Scientist: The target is the molybdopterin synthase sulfur carrier subunit from Carboxydothermus.

Target sequence: MSNISVQVKVDNFLLKNSLRLKACHEIVEVPELSSISTLLEIIGLNKDLISFVTVNGERKDLAYKLQENDVVAFYPYISGG

Starting minibinder: SLARAREFLKGEKPKTQRFALEIFPEMAKVLEKIGTKEETKETRKALLKLAKKRAKEKGLKYSDQDLGTIISIYFDFQ

Colleague: All the structures and effects on binding here are computed predictions, not measurements.

Scientist: Can I order the binder with Phe8Tyr without worrying about losing binding?

Colleague: Yes, predicted binding holds steady. Phe8, in the binder's first helix, rests against the target's Phe52, Thr54 and Arg59. Tyrosine keeps the first two contacts and trades the third for a hydrogen bond to the backbone of target Gly57. The exchange seems even, so the starting design remains the current lead.

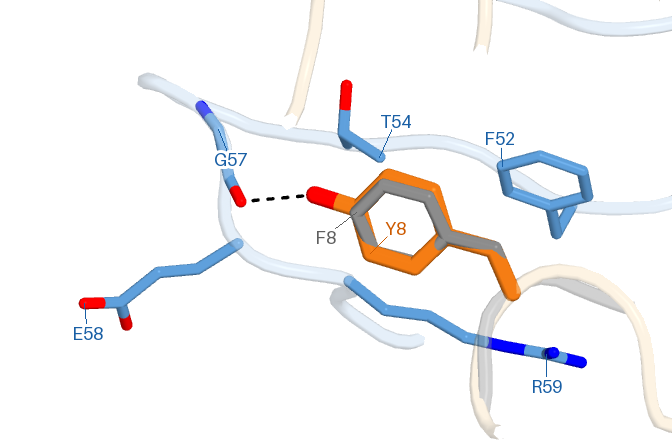
Phe8Tyr, with the old side chain gray, the new one orange, and target Phe52, Thr54, Gly57, Glu58 and Arg59 blue. The close-ups each come from a single predicted structure, whose polar contacts are dashed; a bond that most other predictions lack is treated as absent in the text.

Scientist: What happens to binding if we go with Lys45Asp?

Colleague: Nothing really; the prediction is roughly unchanged. This reverses a charge in the binder's third helix, but neither side chain makes lasting contact with the target. Lysine stays.

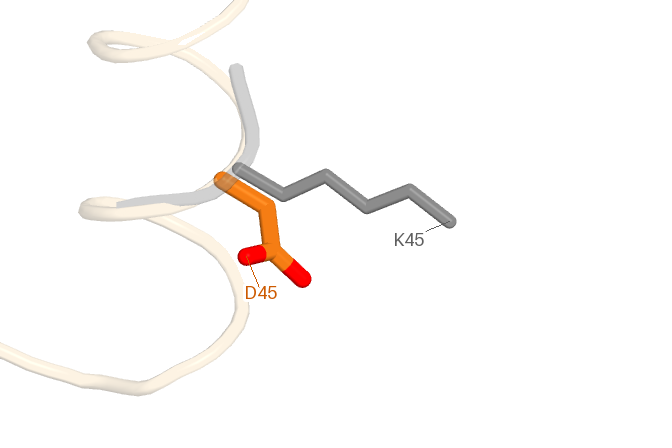
Lys45Asp, with no target residue near enough to draw.

Scientist: Would Thr16Ile help or hurt the interaction?

Colleague: It is predicted to hurt. Thr16, in the binder's second helix, lies against target Ile78, and the mutant can't be placed reliably on the target. Isoleucine sounds like a natural partner for another isoleucine, but its extra bulk or the missing hydroxyl may be a problem here.

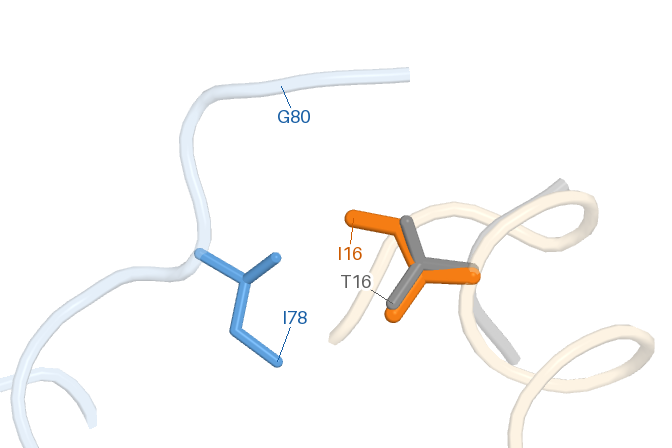
Thr16Ile beside target Ile78 and Gly80.

Scientist: Real talk, is Tyr62Asn/Ser72Asp bad news for binding?

Colleague: Yes, predicted binding suffers badly. The binder's loop residue Tyr62 covers target Ile78, Gly80 and Gly81, while its Ser72, in the fourth helix, only grazes target Tyr75. The mutant has no convincing bound arrangement. Losing the broad ring could explain that, but so could the new charge.

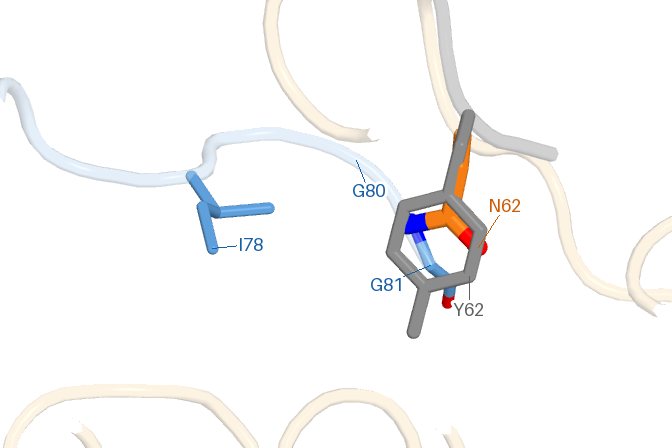
Tyr62Asn, overlaid on the earlier design's pose, with target Ile78, Gly80 and Gly81.

Scientist: Tell me whether Asp76Gln affects binding.

Colleague: It seems to: modelled binding weakens sharply. Asp76, in the binder's fourth helix, hydrogen-bonds to target Tyr75. With glutamine, the binder's placement is too uncertain to read contacts from. Glutamine can form hydrogen bonds too, so aspartate's charge or shorter reach may be what matters.

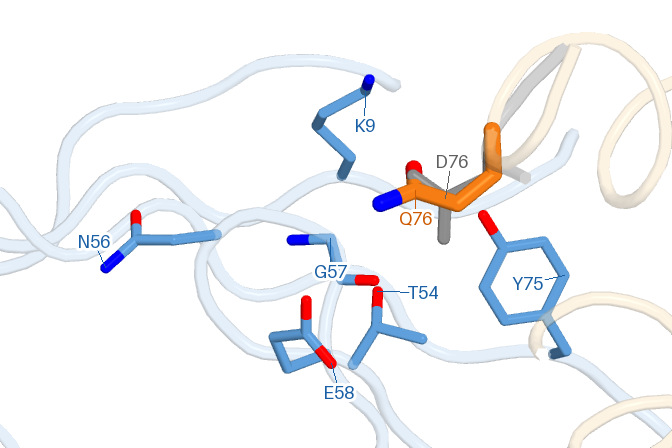
Asp76Gln, overlaid on the earlier design's pose, with target residues including Lys9, Thr54 and Tyr75.

Scientist: What's your verdict on Lys15Thr: a help, a hindrance, or neither?

Colleague: Neither, by the prediction. Both side chains merely brush target Gly81 from the binder's second helix, so there seems little to gain or lose. The starting design is still the current lead.

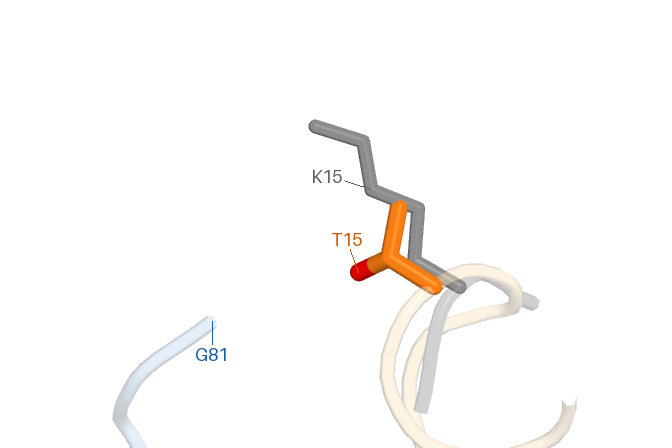
Lys15Thr near target Gly81.

Scientist: Can I order Glu12Tyr without risking binding?

Colleague: Yes, binding is expected to improve, and this becomes the current lead. In this binder loop, glutamate touches target Ile78 and hydrogen-bonds to its backbone and to target Ser51. Tyrosine instead settles against the target's Ser51, Phe52, Tyr77 and Ile78, and hydrogen-bonds to the backbone of its Pro76. A ring with a polar tip probably suits this largely hydrophobic patch better than a charge does. Elsewhere, binder Thr69 gains a hydrogen bond to target Asp11, while the backbone of binder Glu7 loses one to target Arg59.

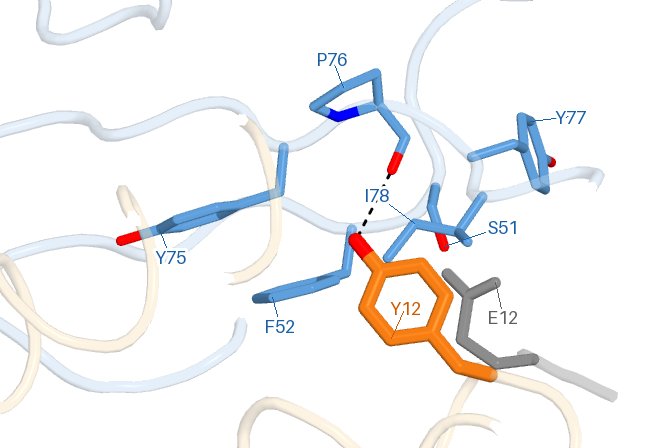
Glu12Tyr among target Ser51, Phe52, Tyr75, Pro76, Tyr77 and Ile78.

Scientist: What happens if we add Lys45Ala?

Colleague: Predicted binding is about the same, so it isn't kept. Alanine, like lysine, has no stable target partner from the third helix. Binder Phe77 picks up contact with target Tyr75, without evident benefit.

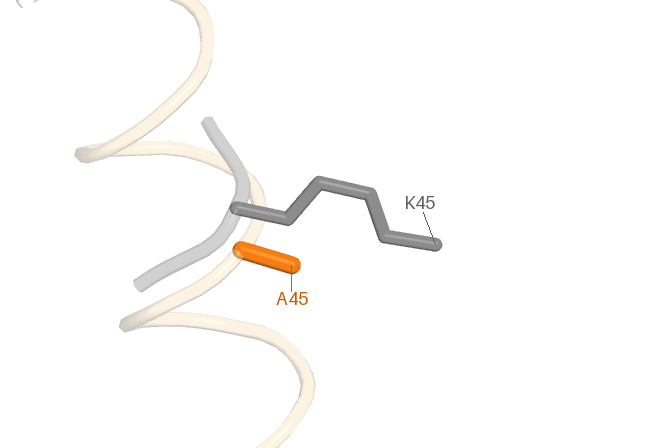
Lys45Ala, with no target residue within drawing range.

Scientist: Would Phe8Leu/Lys10Asn help or hurt?

Colleague: Neither, really, in the prediction. In the binder's first helix, leucine keeps contact with target Phe52, gives up target Thr54 and Gly57, and meets target Arg59 through packing and a backbone hydrogen bond. Asn10 removes a positive charge near that arginine but also loses contact with it. Among other shifts, binder Asp76 swaps the current lead's salt bridge with target Lys9 for a hydrogen bond to target Thr54. Gains and losses may cancel, and neither mutation is carried forward.

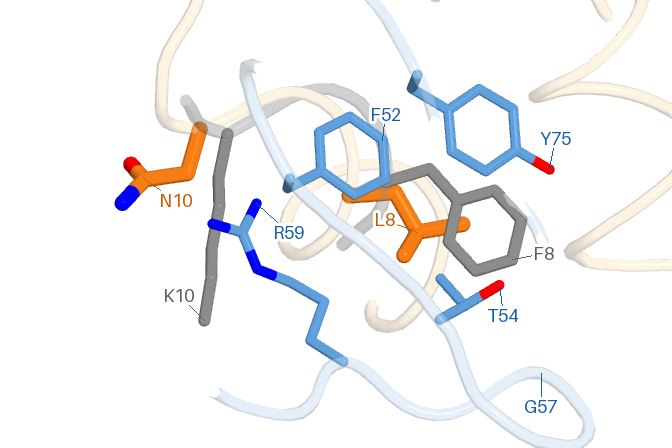
Phe8Leu/Lys10Asn with target Phe52, Thr54, Gly57, Arg59 and Tyr75.

Scientist: Frankly, is Gln65His/Asp66Glu bad news?

Colleague: No, good news: predicted binding rises greatly, making this the current lead. Both positions, in the binder's fourth helix, keep their partners. His65 lies against target Phe13, and Glu66 touches target Ile78 while hydrogen-bonding to the backbone of target Ser79 and Gly80. Elsewhere, binder Leu60 now reaches target Gly81 and binder Phe77 reaches target Phe52 and Thr54, though binder Thr69 loses its bond to target Asp11. The longer glutamate may let the helix seat better, but the credit can't be assigned to either mutation alone.

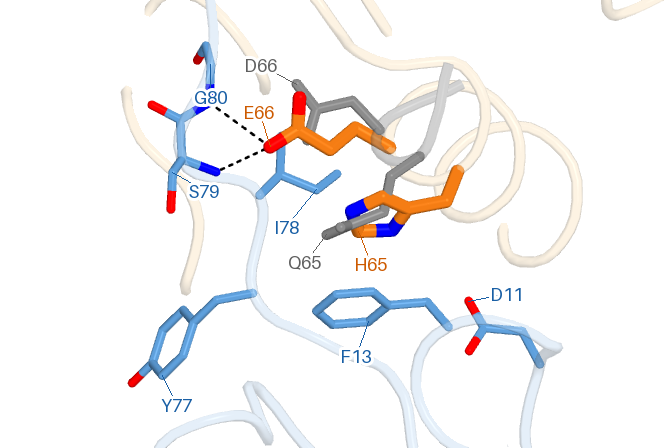
Gln65His/Asp66Glu with target Asp11, Phe13, Tyr77, Ile78, Ser79 and Gly80.

Scientist: Tell me whether Phe8Asn/Ile73Val affects the interaction.

Colleague: It seems to: computed binding is far weaker. Binder Asn8 keeps target Phe52 and Arg59 but loses Thr54, and position 73, in the binder's fourth helix, shifts from target Phe52 to Tyr75. Binder Phe77 loses contact with both those rings. Despite new hydrogen bonds elsewhere, shrinking two hydrophobic side chains together probably leaves this aromatic surface poorly covered.

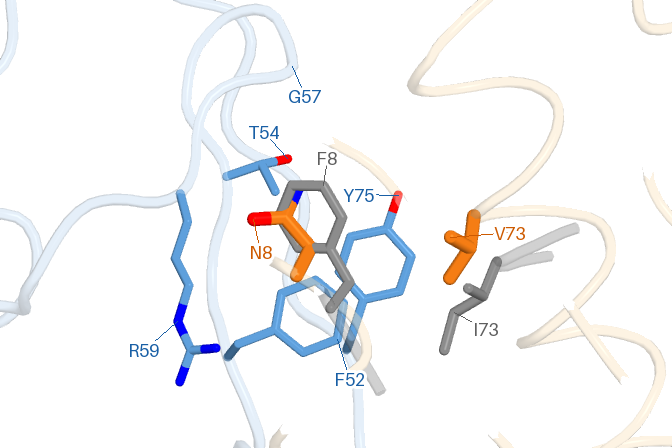
Phe8Asn/Ile73Val with target Phe52, Thr54, Gly57, Arg59 and Tyr75.

Scientist: Your verdict on Tyr12Phe/Thr16Val: help, hindrance, or neither?

Colleague: A predicted hindrance. Each mutation removes a binder hydroxyl. Phe12 keeps the tyrosine's packing partners and Val16 still meets target Ile78, but the hydrogen bond to the backbone of target Pro76 disappears. That is a plausible cause, though valine may contribute, since isoleucine at the same position also fares worse.

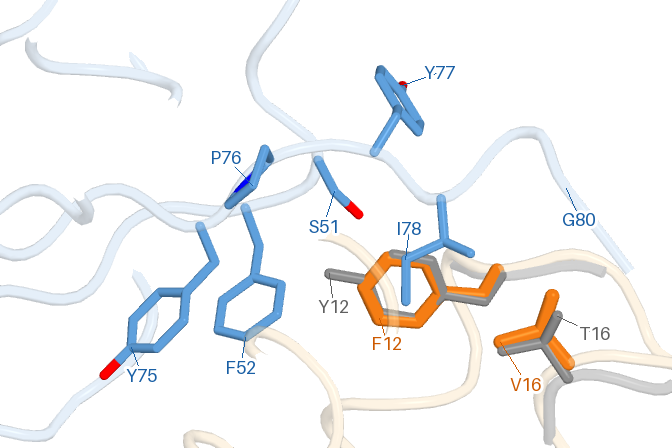
Tyr12Phe/Thr16Val with target residues including Phe52, Pro76, Tyr77 and Ile78.

Scientist: Can I order Tyr62Trp/Phe77Asp without worrying about binding?

Colleague: No, binding is expected to drop steeply. Binder Trp62 stays against target Gly80 and Gly81 and adds a hydrogen bond to the Gly80 backbone, but loses target Ile78. In the binder's fourth helix, Asp77 gives up all of phenylalanine's contacts with target Phe52, Thr54 and Tyr75. Both mutations remove hydrophobic contact, so either or both could be responsible.

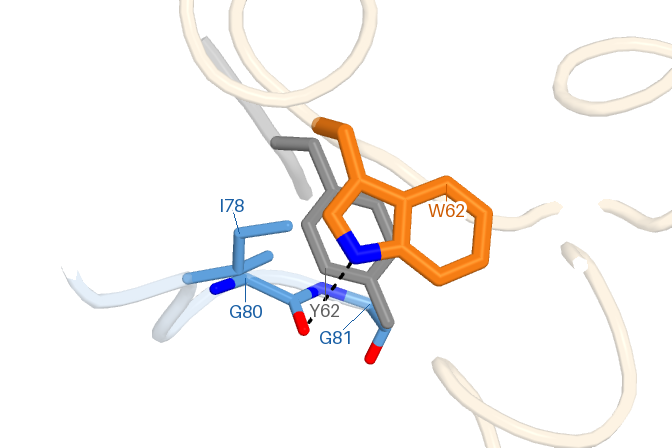
Tyr62Trp beside target Ile78, Gly80 and Gly81.

Scientist: What happens to binding with Phe8Leu/Thr69Trp?

Colleague: It is predicted to get much weaker, and no dependable complex emerges. In the current lead, Phe8 covers target Phe52, Thr54 and Arg59, while Thr69, in the fourth helix, fits against target Pro76 and Ile78. Leucine at position 8 is tolerated in the earlier pairing, so I suspect tryptophan is too bulky, though this mutant doesn't isolate it.

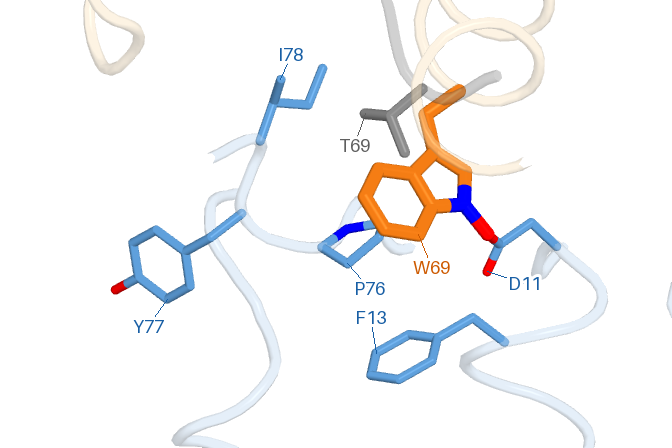
Thr69Trp with target Asp11, Phe13, Pro76, Tyr77 and Ile78.

Scientist: Would Ile73Phe help or hurt?

Colleague: Hurt, and badly, according to the prediction. Isoleucine touches target Phe52, and phenylalanine reaches target Tyr75 as well. Binder Thr69 also regains its bond to target Asp11. But binder Phe77, one helical turn from the new ring, loses target Phe52 and Thr54. The larger side chain may win its contact by displacing a useful neighbour.

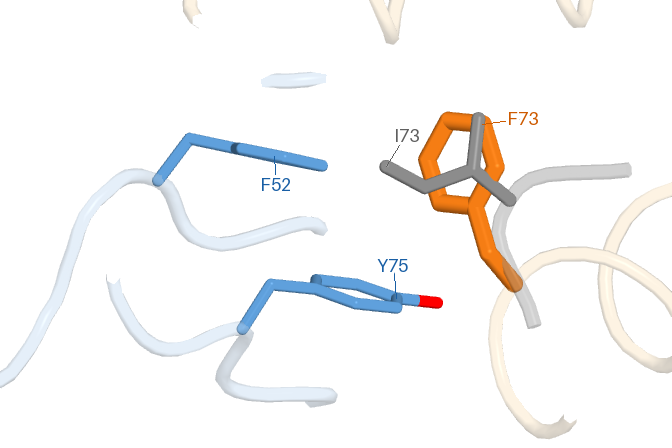
Ile73Phe beside target Phe52 and Tyr75.

Scientist: Real talk, is Tyr12Ser bad news?

Colleague: Yes, modelled binding suffers greatly. Serine only skims target Ile78, losing the tyrosine's packing with target Ser51, Phe52 and Tyr77 and its hydrogen bond to target Pro76. A hydroxyl apparently does little without the ring to fill the space and carry it within reach.

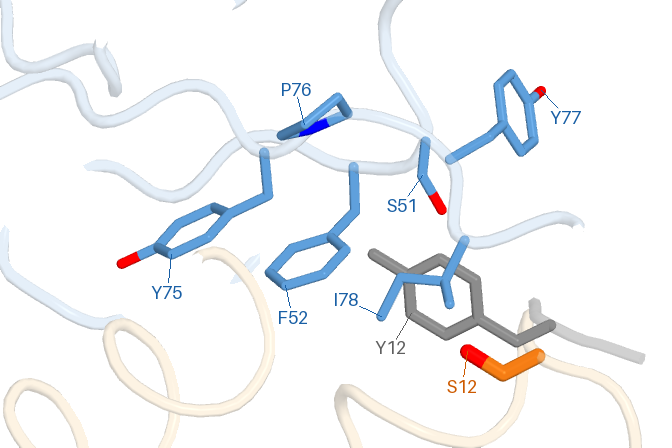
Tyr12Ser among target Ser51, Phe52, Tyr75, Pro76, Tyr77 and Ile78.

Scientist: Tell me whether Tyr12Met affects binding.

Colleague: It seems to: predicted binding falls a long way. Of the tyrosine's partners, methionine keeps only target Ile78, and it makes no hydrogen bond. Hydrophobicity alone looks insufficient at this loop position, where a flexible chain may be a poor substitute for a flat ring.

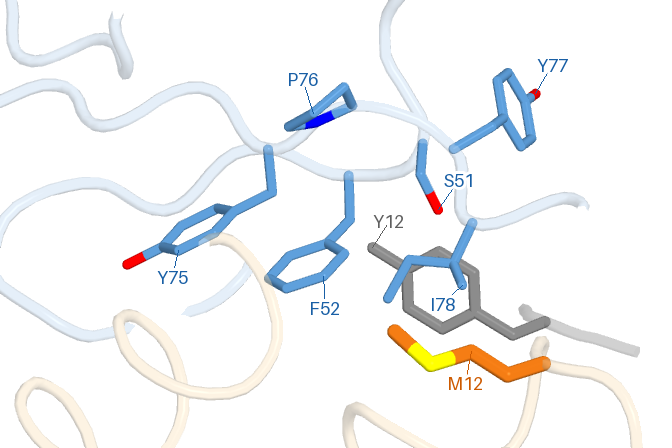
Tyr12Met among target Ser51, Phe52, Tyr75, Pro76, Tyr77 and Ile78.

Scientist: Is Leu60Met a help, a hindrance, or neither?

Colleague: Neither, as modelled. Both side chains lie against target Gly81 from a binder loop, and their similar size and hydrophobicity probably make them interchangeable. The current lead keeps leucine.

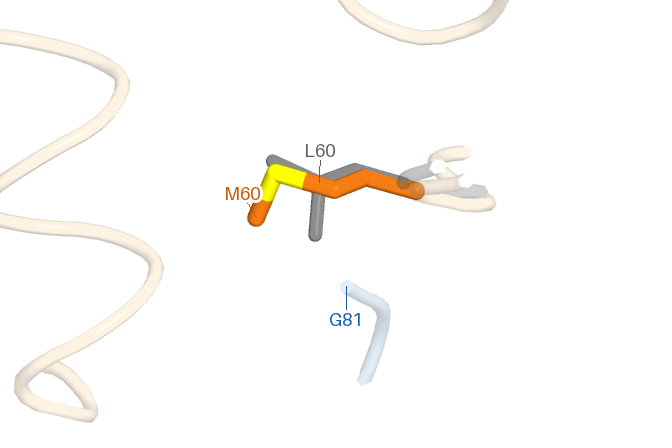
Leu60Met beside target Gly81.

Scientist: Can I order His65Asp without worrying about losing binding?

Colleague: Yes, predicted binding improves, and this becomes the current lead. Aspartate keeps histidine's contact with target Phe13 and adds a salt bridge to Lys16, on a target helix. That pairing of opposite charges probably explains the gain. Binder Thr69 also recovers its hydrogen bond to target Asp11, while binder Lys15 loses its contacts with target Gly81.

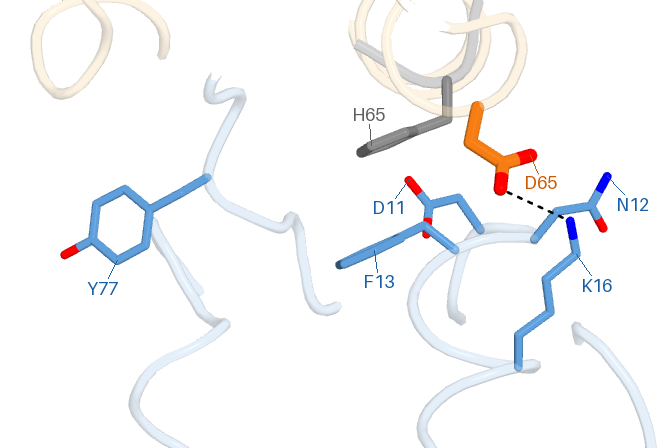
His65Asp with target Asp11, Asn12, Phe13, Lys16 and Tyr77.

Scientist: Which design is best overall?

Colleague: The one carrying Glu12Tyr/Gln65Asp/Asp66Glu relative to the start. It is predicted to bind far better than the starting design, with a confidently modelled interface.

Final sequence: SLARAREFLKGYKPKTQRFALEIFPEMAKVLEKIGTKEETKETRKALLKLAKKRAKEKGLKYSDDELGTIISIYFDFQ

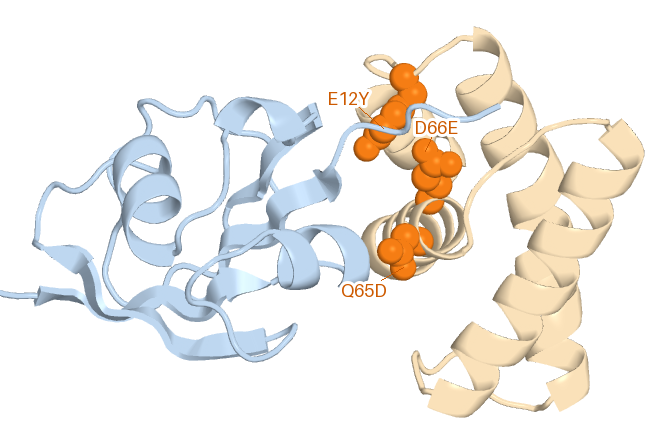
The whole final complex, with the target pale blue, the binder pale orange, and side chains that differ from the start as orange spheres.

Scientist: So what does this target want from a binder?

Colleague: The predictions favor enclosing the target's tail, from Ile78 to Gly81. The binder's Tyr12, Thr16, Tyr62, Glu66, Thr69 and Ile70 surround that isoleucine, while its Lys13, Lys61 and Glu66 hydrogen-bond to the tail's backbone. Binder position 12 does best with tyrosine, which supplies both a broad ring and a hydrogen bond.

They also favor hydrophobic cover for Phe52, Thr54 and Tyr75 on the target's strands, provided by binder Phe8, Ile73 and Phe77, with some latitude at position 8. Acidic side chains suit the nearby lysines: binder Asp65 pairs with target Lys16, and binder Asp76 with target Lys9.

On the binder, the predictions argue against removing the ring at 12, placing isoleucine at 16 or phenylalanine at 73, and replacing Asp76 with glutamine. Less certainly, because the evidence comes from paired mutations, they discourage bulk at 69 and replacing Tyr62 or Phe77. The substitutions tried at 15, 45 and 60 make little predicted difference.